Redesigning a minibinder for the exodeoxyribonuclease 7 small subunit

The target is the exodeoxyribonuclease 7 small subunit from Ignavibacteria.

Target sequence: MAAKEEGFEYSLKRLQQIVETLEEGAVSLEDVMKMYEEGVELSKRCLMQLQQVELRLKKLSKEMNGRFQLSDEALKE

Starting binder: MSEEERRRRPVARPRREALRRRMVRVFKAVLRILASAKPRGMTPEEYERRRRRVYRAFDDLIEVLGEEGLEELLRELEE

Folding the sequences together gives this model.
Amino acid sequence: MAAKEEGFEYSLKRLQQIVETLEEGAVSLEDVMKMYEEGVELSKRCLMQLQQVELRLKKLSKEMNGRFQLSDEALKE
Amino acid sequence: MSEEERRRRPVARPRREALRRRMVRVFKAVLRILASAKPRGMTPEEYERRRRRVYRAFDDLIEVLGEEGLEELLRELEE
């Protein structure tokens, strides 16, 4: 079984699940810190993924001067 | 700055804002739970340590997500 690369959409869904669980309030103190740290790690991974896409598009478009509709499609994964 | 202005900015900014909105909710919920758990046996030292960890991580993350986040984060990592 090949390892799957996690997409931004999957990470955002996981982050949303974390938000909802914490807001429900039925979470132990130990789980609260674990879930917070997971949320931070997910956010860092999402930022790195966005930066990866943005850097590739900057490289492609250094002649083009721009922001890109391509970055939105690349983030759909 | 209104939310409408943010949504009309380039595509990468809306995705950063989606992360930001979720992390703001996480941050608030965590602090609320820590405050509720404090009288239940957490030492003041442990409470303050966890609170500082939560706050520091959030400030760094929000500052990056909020404005020129991706390039600033890259710059700091290269240093």
């Amino acid at each position: 079984m090949a390892a799957k690369e996690e997409g931004f959409e999957y990470s955002l869904k996981r982050l949303q699940q974390i938000v909802e669980t914490l807001e429900e309030g039925a979470v132990s103190l130990e789980d609260v810190m674990k879930m917070y740290e997971e949320g931070v790690e997910l956010s860092k991974r999402c930022l790195m993924q966005l930066q990866q896409v943005e850097l590739r598009l900057k490289k492609l478009s250094k002649e083009m001067n721009g922001r890109f509709q391509l970055s939105d499609e690349a983030l759909k994964e | 700055m209104s939310e409408e202005e943010r949504r009309r900015r380039p595509v990468a900014r809306p995705r950063r804002e989606a992360l930001r909105r979720r992390m703001v909710r996480v941050f608030k919920a965590v602090l609320r739970i820590l405050a509720s758990a404090k009288p239940r046996g957490m030492t003041p030292e442990e409470y303050e340590r966890r609170r500082r960890r939560v706050y520091r991580a959030f400030d760094d993350l929000i500052e990056v997500l909020g404005e020129e986040g991706l390039e600033e984060l890259l710059r700091e990592l290269e240093e």

All structures and binding outcomes here are computed predictions, not measurements.

1. What does p.Arg15Lys + p.Leu65Trp do to the starting binder? Result: computed binding is about level, so the start remains the working design. In the binder's second helix, Lys15 lies against target Phe8 and Leu50 as arginine did, probably because both have a long hydrocarbon stem. In a binder loop, Trp65 meets target Leu47 just as leucine did, and its larger ring finds no new partner.

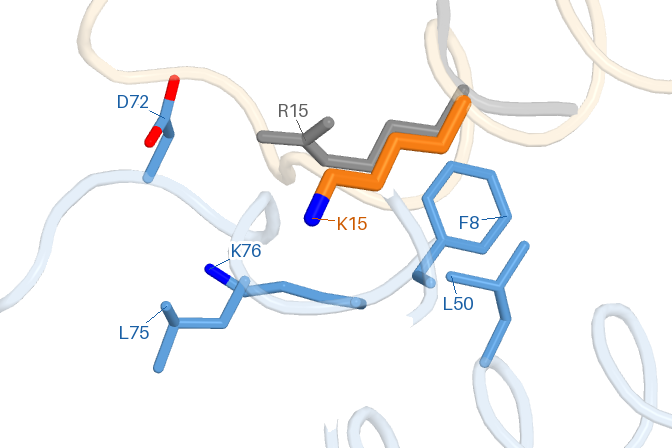
The p.Arg15Lys site near target Phe8 and Leu50, with the old side chain in gray, the new one in orange and target residues in blue. Throughout, dashed lines are the polar contacts of just the one model drawn; the discussion ignores those that don't recur across predictions.

2. How does p.Arg25Ala + p.Glu71Met fare? Result: it underperforms badly in silico, with no reliable bound structure. Binder Arg25, in the second helix, rests on target Val19 and forms a salt bridge with target Glu23. Alanine has neither the reach nor the charge to do the same. That is a plausible cause, although binder Glu71, which has no lasting target contact, changes too.

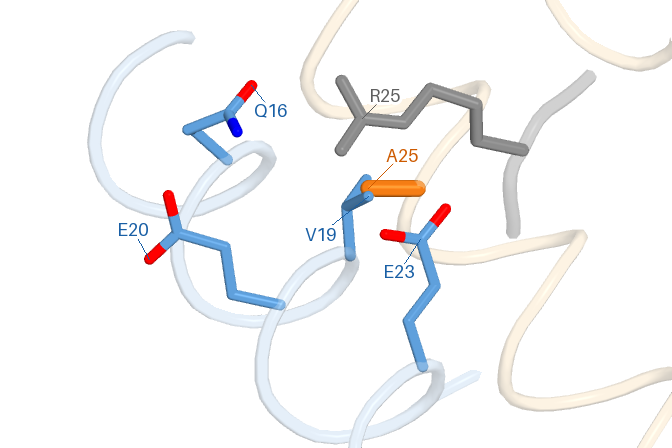
The p.Arg25Ala site, overlaid on the earlier pose, near target Val19 and Glu23.

3. What happens with p.Leu34Arg + p.Leu70Pro? Result: computed binding drops steeply, and the model cannot place the binder with confidence. Binder Leu34 only grazes target Leu29, and binder Leu70 has no regular partner on the target, so lost contacts explain little. Proline may disrupt the fourth helix, and trading two leucines away could weaken the binder's own core.

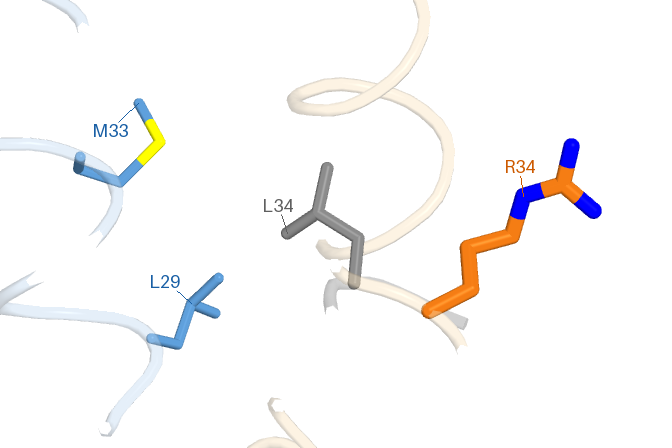
The p.Leu34Arg site beside target Leu29 and Met33.

4. Where does p.Pro10Leu + p.Arg53Phe + p.Val54Ser lead? Result: to far lower computed binding and an uncertain pose. In the binder's third helix, Arg53 and Val54 both cover target Met33. Arg53 also pairs with target Glu37, while Val54 lies against target Tyr36. Phenylalanine cannot form the salt bridge, and serine offers little nonpolar surface. Either could matter, as could the loop replacement at binder Pro10, which makes no consistent target contact.

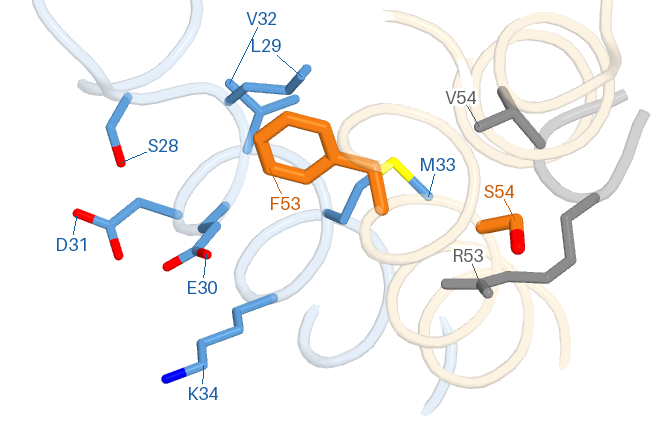
The p.Arg53Phe + p.Val54Ser sites, overlaid on the earlier pose, near target Val32 and Met33.

5. What is the effect of p.Arg53Glu + p.Ala57Val? Result: the pair heavily underperforms the working design in silico and yields no trustworthy complex. Glutamate at binder position 53 would face target Glu37, turning an attraction into a likely repulsion. One helical turn along, binder Ala57 sits against target Tyr36 and Val40, where branched valine may fit awkwardly.

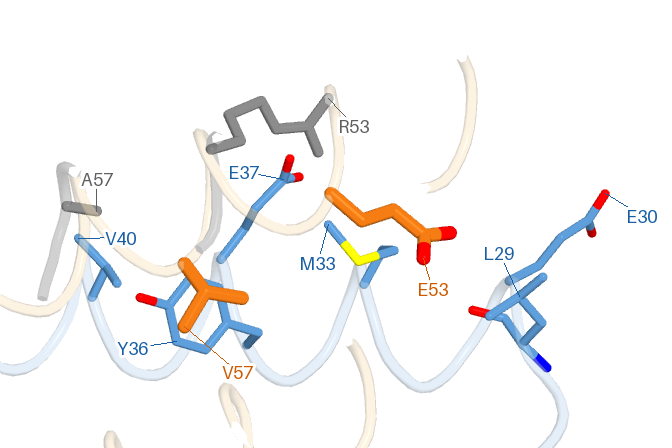
The p.Arg53Glu + p.Ala57Val sites, overlaid on the earlier pose, near target Tyr36, Glu37 and Val40.

6. And p.Arg50Glu + p.Glu71Tyr? Result: computed binding goes down sharply, with no dependable pose. Binder Arg50, in the third helix, leans on target Met33. Glutamate is shorter and brings negative charge toward an acidic target helix, which may be unfavorable. However, both designs that replace binder Glu71 fall sharply, so that position cannot be dismissed despite its lack of interface contacts.

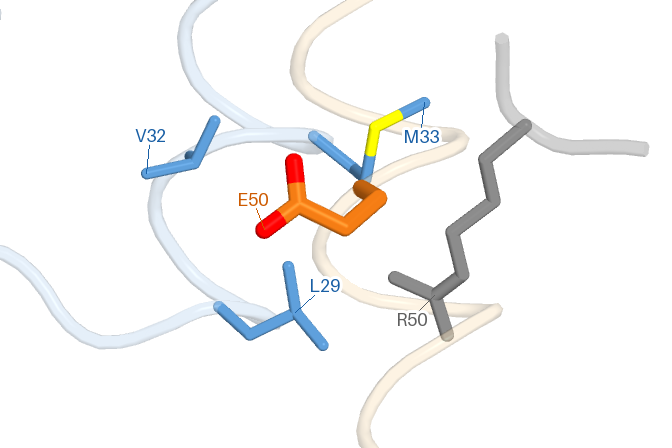
The p.Arg50Glu site, overlaid on the earlier pose, near target Leu29, Val32 and Met33.

7. How does the model respond to p.Val26Gln + p.Phe58Lys? Result: it predicts much weaker binding and settles on no convincing arrangement. Binder Val26 nestles among target Val19, Leu22 and Tyr36, where a polar amide would probably be poorly satisfied. Binder Phe58 only brushes target Tyr36, but lysine would remove an aromatic ring and add a charge beside the same hydrophobic patch.

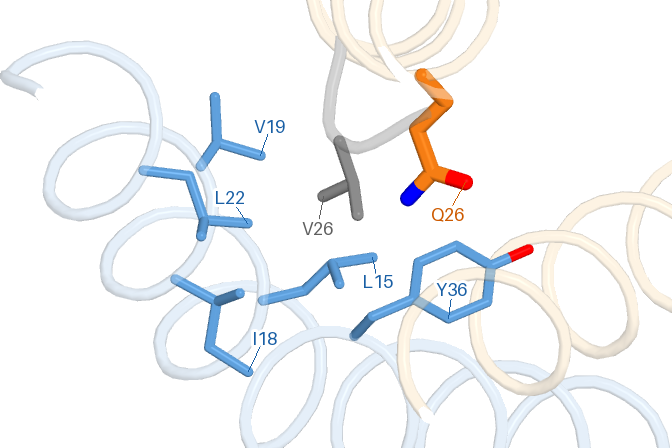
The p.Val26Gln site, overlaid on the earlier pose, near target Val19, Leu22 and Tyr36.

8. What comes of p.Arg16His + p.Ala29Ser + p.Arg50Leu? Result: this design falls far behind in silico, and its placement is unresolved. Binder Arg16 lightly touches target Leu50 and Glu54, and histidine is shorter and mostly uncharged. Binder Ala29 fits against target Leu22 and Glu23, where serine would put a hydroxyl near a nonpolar side chain. Leucine could in principle cover target Met33 as binder Arg50 does. The three effects cannot be separated.

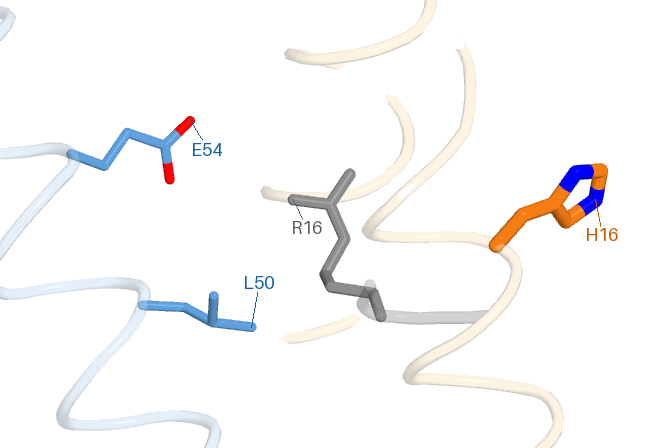
The p.Arg16His site, overlaid on the earlier pose, near target Leu50 and Glu54.

9. What does p.Arg15Gly + p.Leu61Met change? Result: computed binding goes down. Binder Gly15 hardly reaches target Phe8 and Leu50, and binder Leu19 also loses Phe8. Binder Met61 keeps leucine's contact with target Ser43. New packing of binder Arg22 on target Gln16 and binder Arg50 on target Leu29 does not make up the difference. Since lysine is tolerated in design 1, position 15 seems to need a long side chain, though glycine may also loosen the helix.

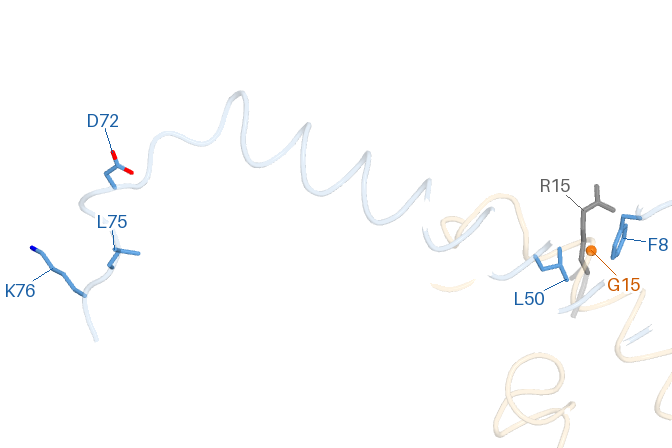
The p.Arg15Gly site near target Phe8 and Leu50.

10. How does p.Pro10Asp + p.Val30Tyr compare? Result: it underperforms by a wide margin in silico, with no credible docking. Binder Val30, in the second helix, is enclosed by target Leu22, Val32 and Tyr36, and a tyrosine ring may be too bulky there. Binder Pro10 is also replaced, as in design 4, so an effect on the loop remains possible.

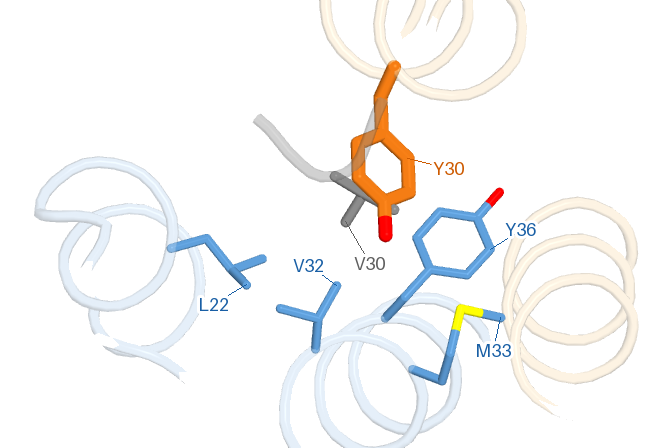
The p.Val30Tyr site, overlaid on the earlier pose, among target Leu22, Val32, Met33 and Tyr36.

11. What about p.Leu34Tyr + p.Ala57Val? Result: computed binding plunges, leaving the complex poorly defined. Valine at binder position 57, facing target Tyr36 and Val40, now appears in two unfavorable designs. Its branching next to the backbone suits helices less well than alanine and may crowd those residues. Yet binder Leu34, at the fringe near target Leu29, is also replaced in two such designs, so neither change is isolated.

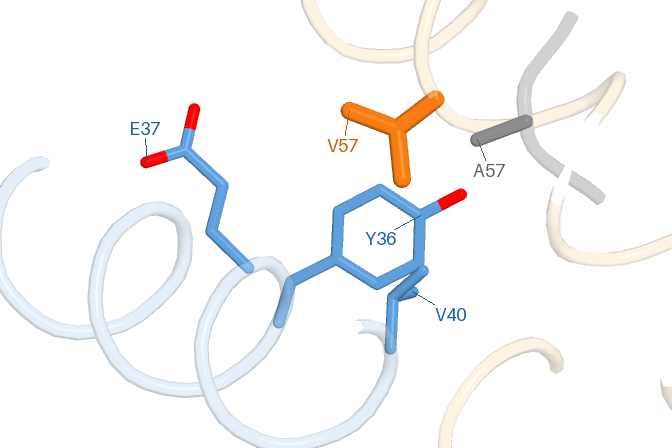
The p.Ala57Val site facing target Tyr36, Glu37 and Val40.

12. What follows from p.Arg20Phe + p.Val64Leu? Result: it outperforms the start in silico and becomes the working design. Late in the binder's third helix, Val64 reaches only target Leu47. Leu64 spreads across target Lys44, Leu47 and Met48, and its backbone hydrogen-bonds to target Gln51. The extra nonpolar reach is the likelier explanation. Neither residue at binder position 20 engages the target consistently, though an indirect contribution is possible.

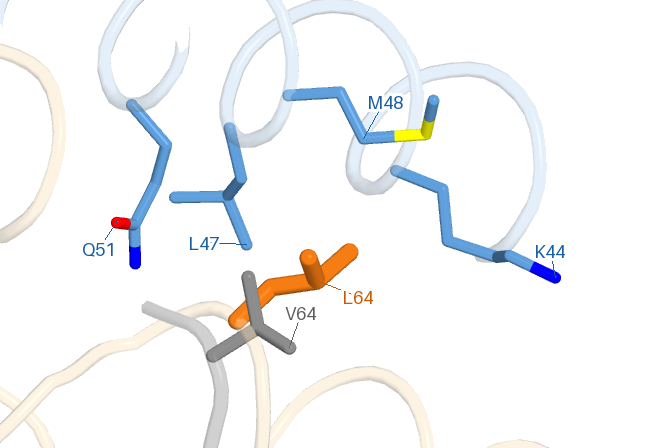
The p.Val64Leu site, with the old binder overlaid on the new pose, near target Lys44, Leu47, Met48 and Gln51.

13. How does p.Arg50Ile + p.Val54Glu do on this background? Result: computed binding falls a long way, and no pose is well supported. Both binder positions cover target Met33, and the backbone of Val54 hydrogen-bonds to target Tyr36. Glutamate would press a charge against this largely nonpolar surface. Every design that replaces binder Arg50 or Val54 fares poorly, although always with other changes present.

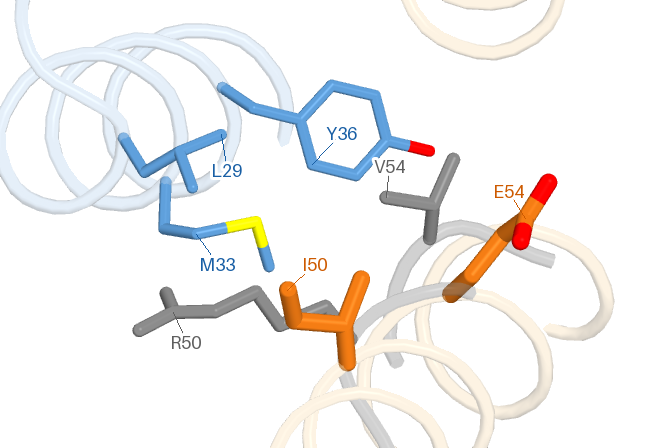
The p.Arg50Ile + p.Val54Glu sites, overlaid on the earlier pose, near target Leu29, Met33 and Tyr36.

14. What does p.Arg8Met + p.Val26Leu + p.Leu64Met bring? Result: computed binding goes up, making this the working design. Met8, in the binder's first helix, finds target Leu57, where arginine had no regular contact. Binder Leu26 keeps target Val19 and Tyr36 and exchanges Leu22 for Gly39. Set beside the glutamine of design 7, this suggests that the site prefers a nonpolar residue. Binder Met64 gives up target Met48 but retains Lys44, Leu47 and the bond to Gln51. Elsewhere, binder Arg15 gains a salt bridge to target Glu9 and several packing contacts come and go, so no single replacement can take the credit.

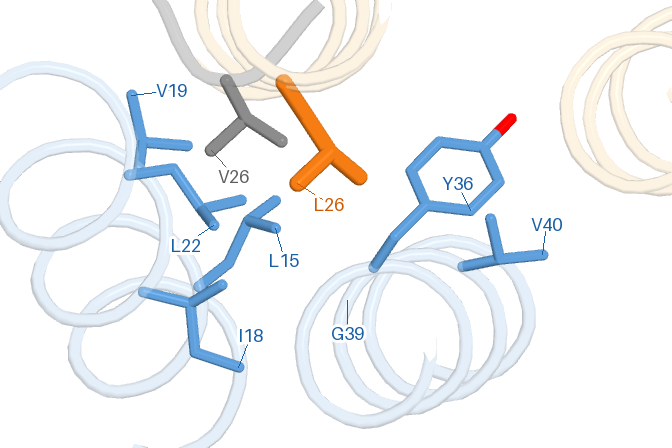
The p.Val26Leu site near target Val19, Leu22, Tyr36 and Gly39.

15. What is the outcome of p.Glu4Lys + p.Phe58Val? Result: it underperforms severely in silico. Glu4, in the binder's first helix, touches target Lys76. Lysine loses that contact, perhaps through like-charge repulsion. Binder Val58 and Phe27 both gain packing on target Tyr36, so the contacts hardly explain so large a drop. Losing the Phe58 ring, as in design 7, may disturb the binder's own packing.

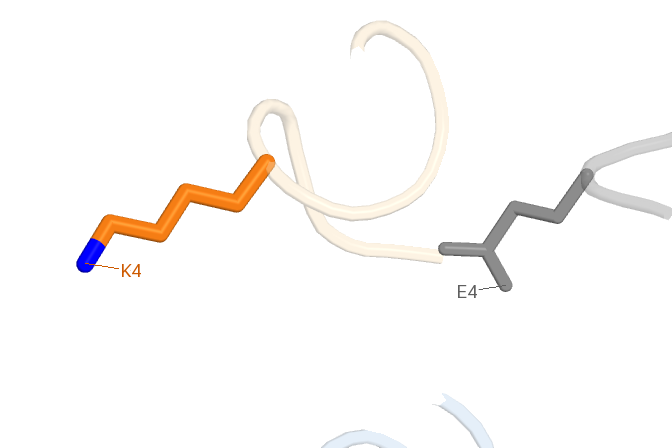
The p.Glu4Lys site, with the old binder overlaid on the new pose and no target residue close enough to draw.

16. How does p.Ala57Arg + p.Gly69Gln turn out? Result: it outperforms the working design in silico and replaces it. Binder Arg57 keeps alanine's contacts with target Tyr36 and Val40 and adds salt bridges to target Glu37 and Glu41, despite lying near the positive target Lys44. Size alone therefore seems an unlikely problem for valine here, as a flexible chain can reach out to the acids. In the fourth helix, binder Gln69 hydrogen-bonds to target Glu54, where glycine had no lasting contact. Binder Arg15 also gains a salt bridge to target Glu5, and the backbone of binder Phe58 bonds to target Tyr36. Both replacements may contribute.

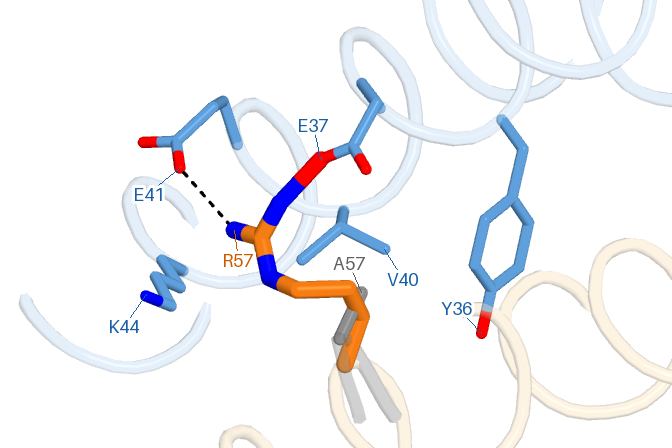
The p.Ala57Arg site near target Tyr36, Glu37, Val40, Glu41 and Lys44.

Design 16 is the best overall, with a confidently modelled interface and much stronger predicted binding than the start. It carries p.Arg8Met + p.Arg20Phe + p.Val26Leu + p.Ala57Arg + p.Val64Met + p.Gly69Gln.

Final binder: MSEEERRMRPVARPRREALFRRMVRLFKAVLRILASAKPRGMTPEEYERRRRRVYRRFDDLIEMLGEEQLEELLRELEE

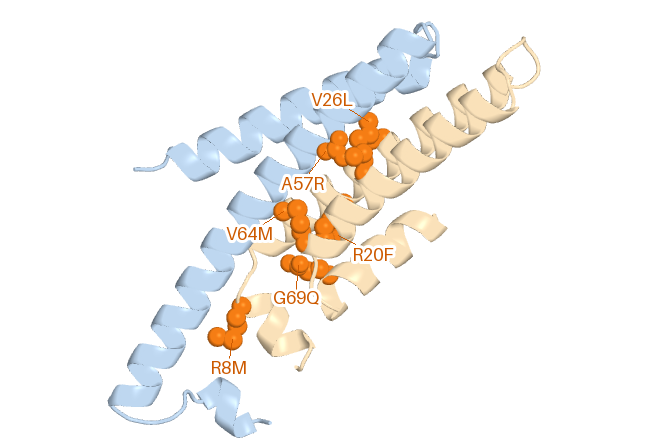
The whole final complex, with the target in pale blue, the binder in pale orange and side chains that differ from the start as orange spheres.

What does this target want from a binder? The predictions favor a nonpolar center, supplied mainly by the binder's second and third helices. Binder Leu26, Ala29, Val30, Ile33 and Val54 cover target Val19, Leu22, Val32, Met33 and Tyr36. Binder Leu19, Met23, Leu61 and a leucine or methionine at position 64 surround target Leu47.

Around that center, the predictions favor long, positive side chains that both pack and pair with acids. Binder Arg15 meets target Glu5 and Glu9, Arg16 meets Glu54, Arg25 meets Glu23, and Arg53 and Arg57 share Glu37, with Arg57 also reaching Glu41. Binder Arg22 and Gln69 add hydrogen bonds to target Gln16 and Glu54, while binder Arg50 bonds to the backbone of target Leu29.

Because replacements always come in combination, the cautions are inferences. On the binder, the predictions argue against polar residues at 26 or 54, a large ring at 30, acids at 50 or 53, valine at 57, very short side chains at 15 or 25, and proline in the fourth helix. They also favor keeping Leu34 and Phe58, whose importance may exceed what their modest target contacts suggest.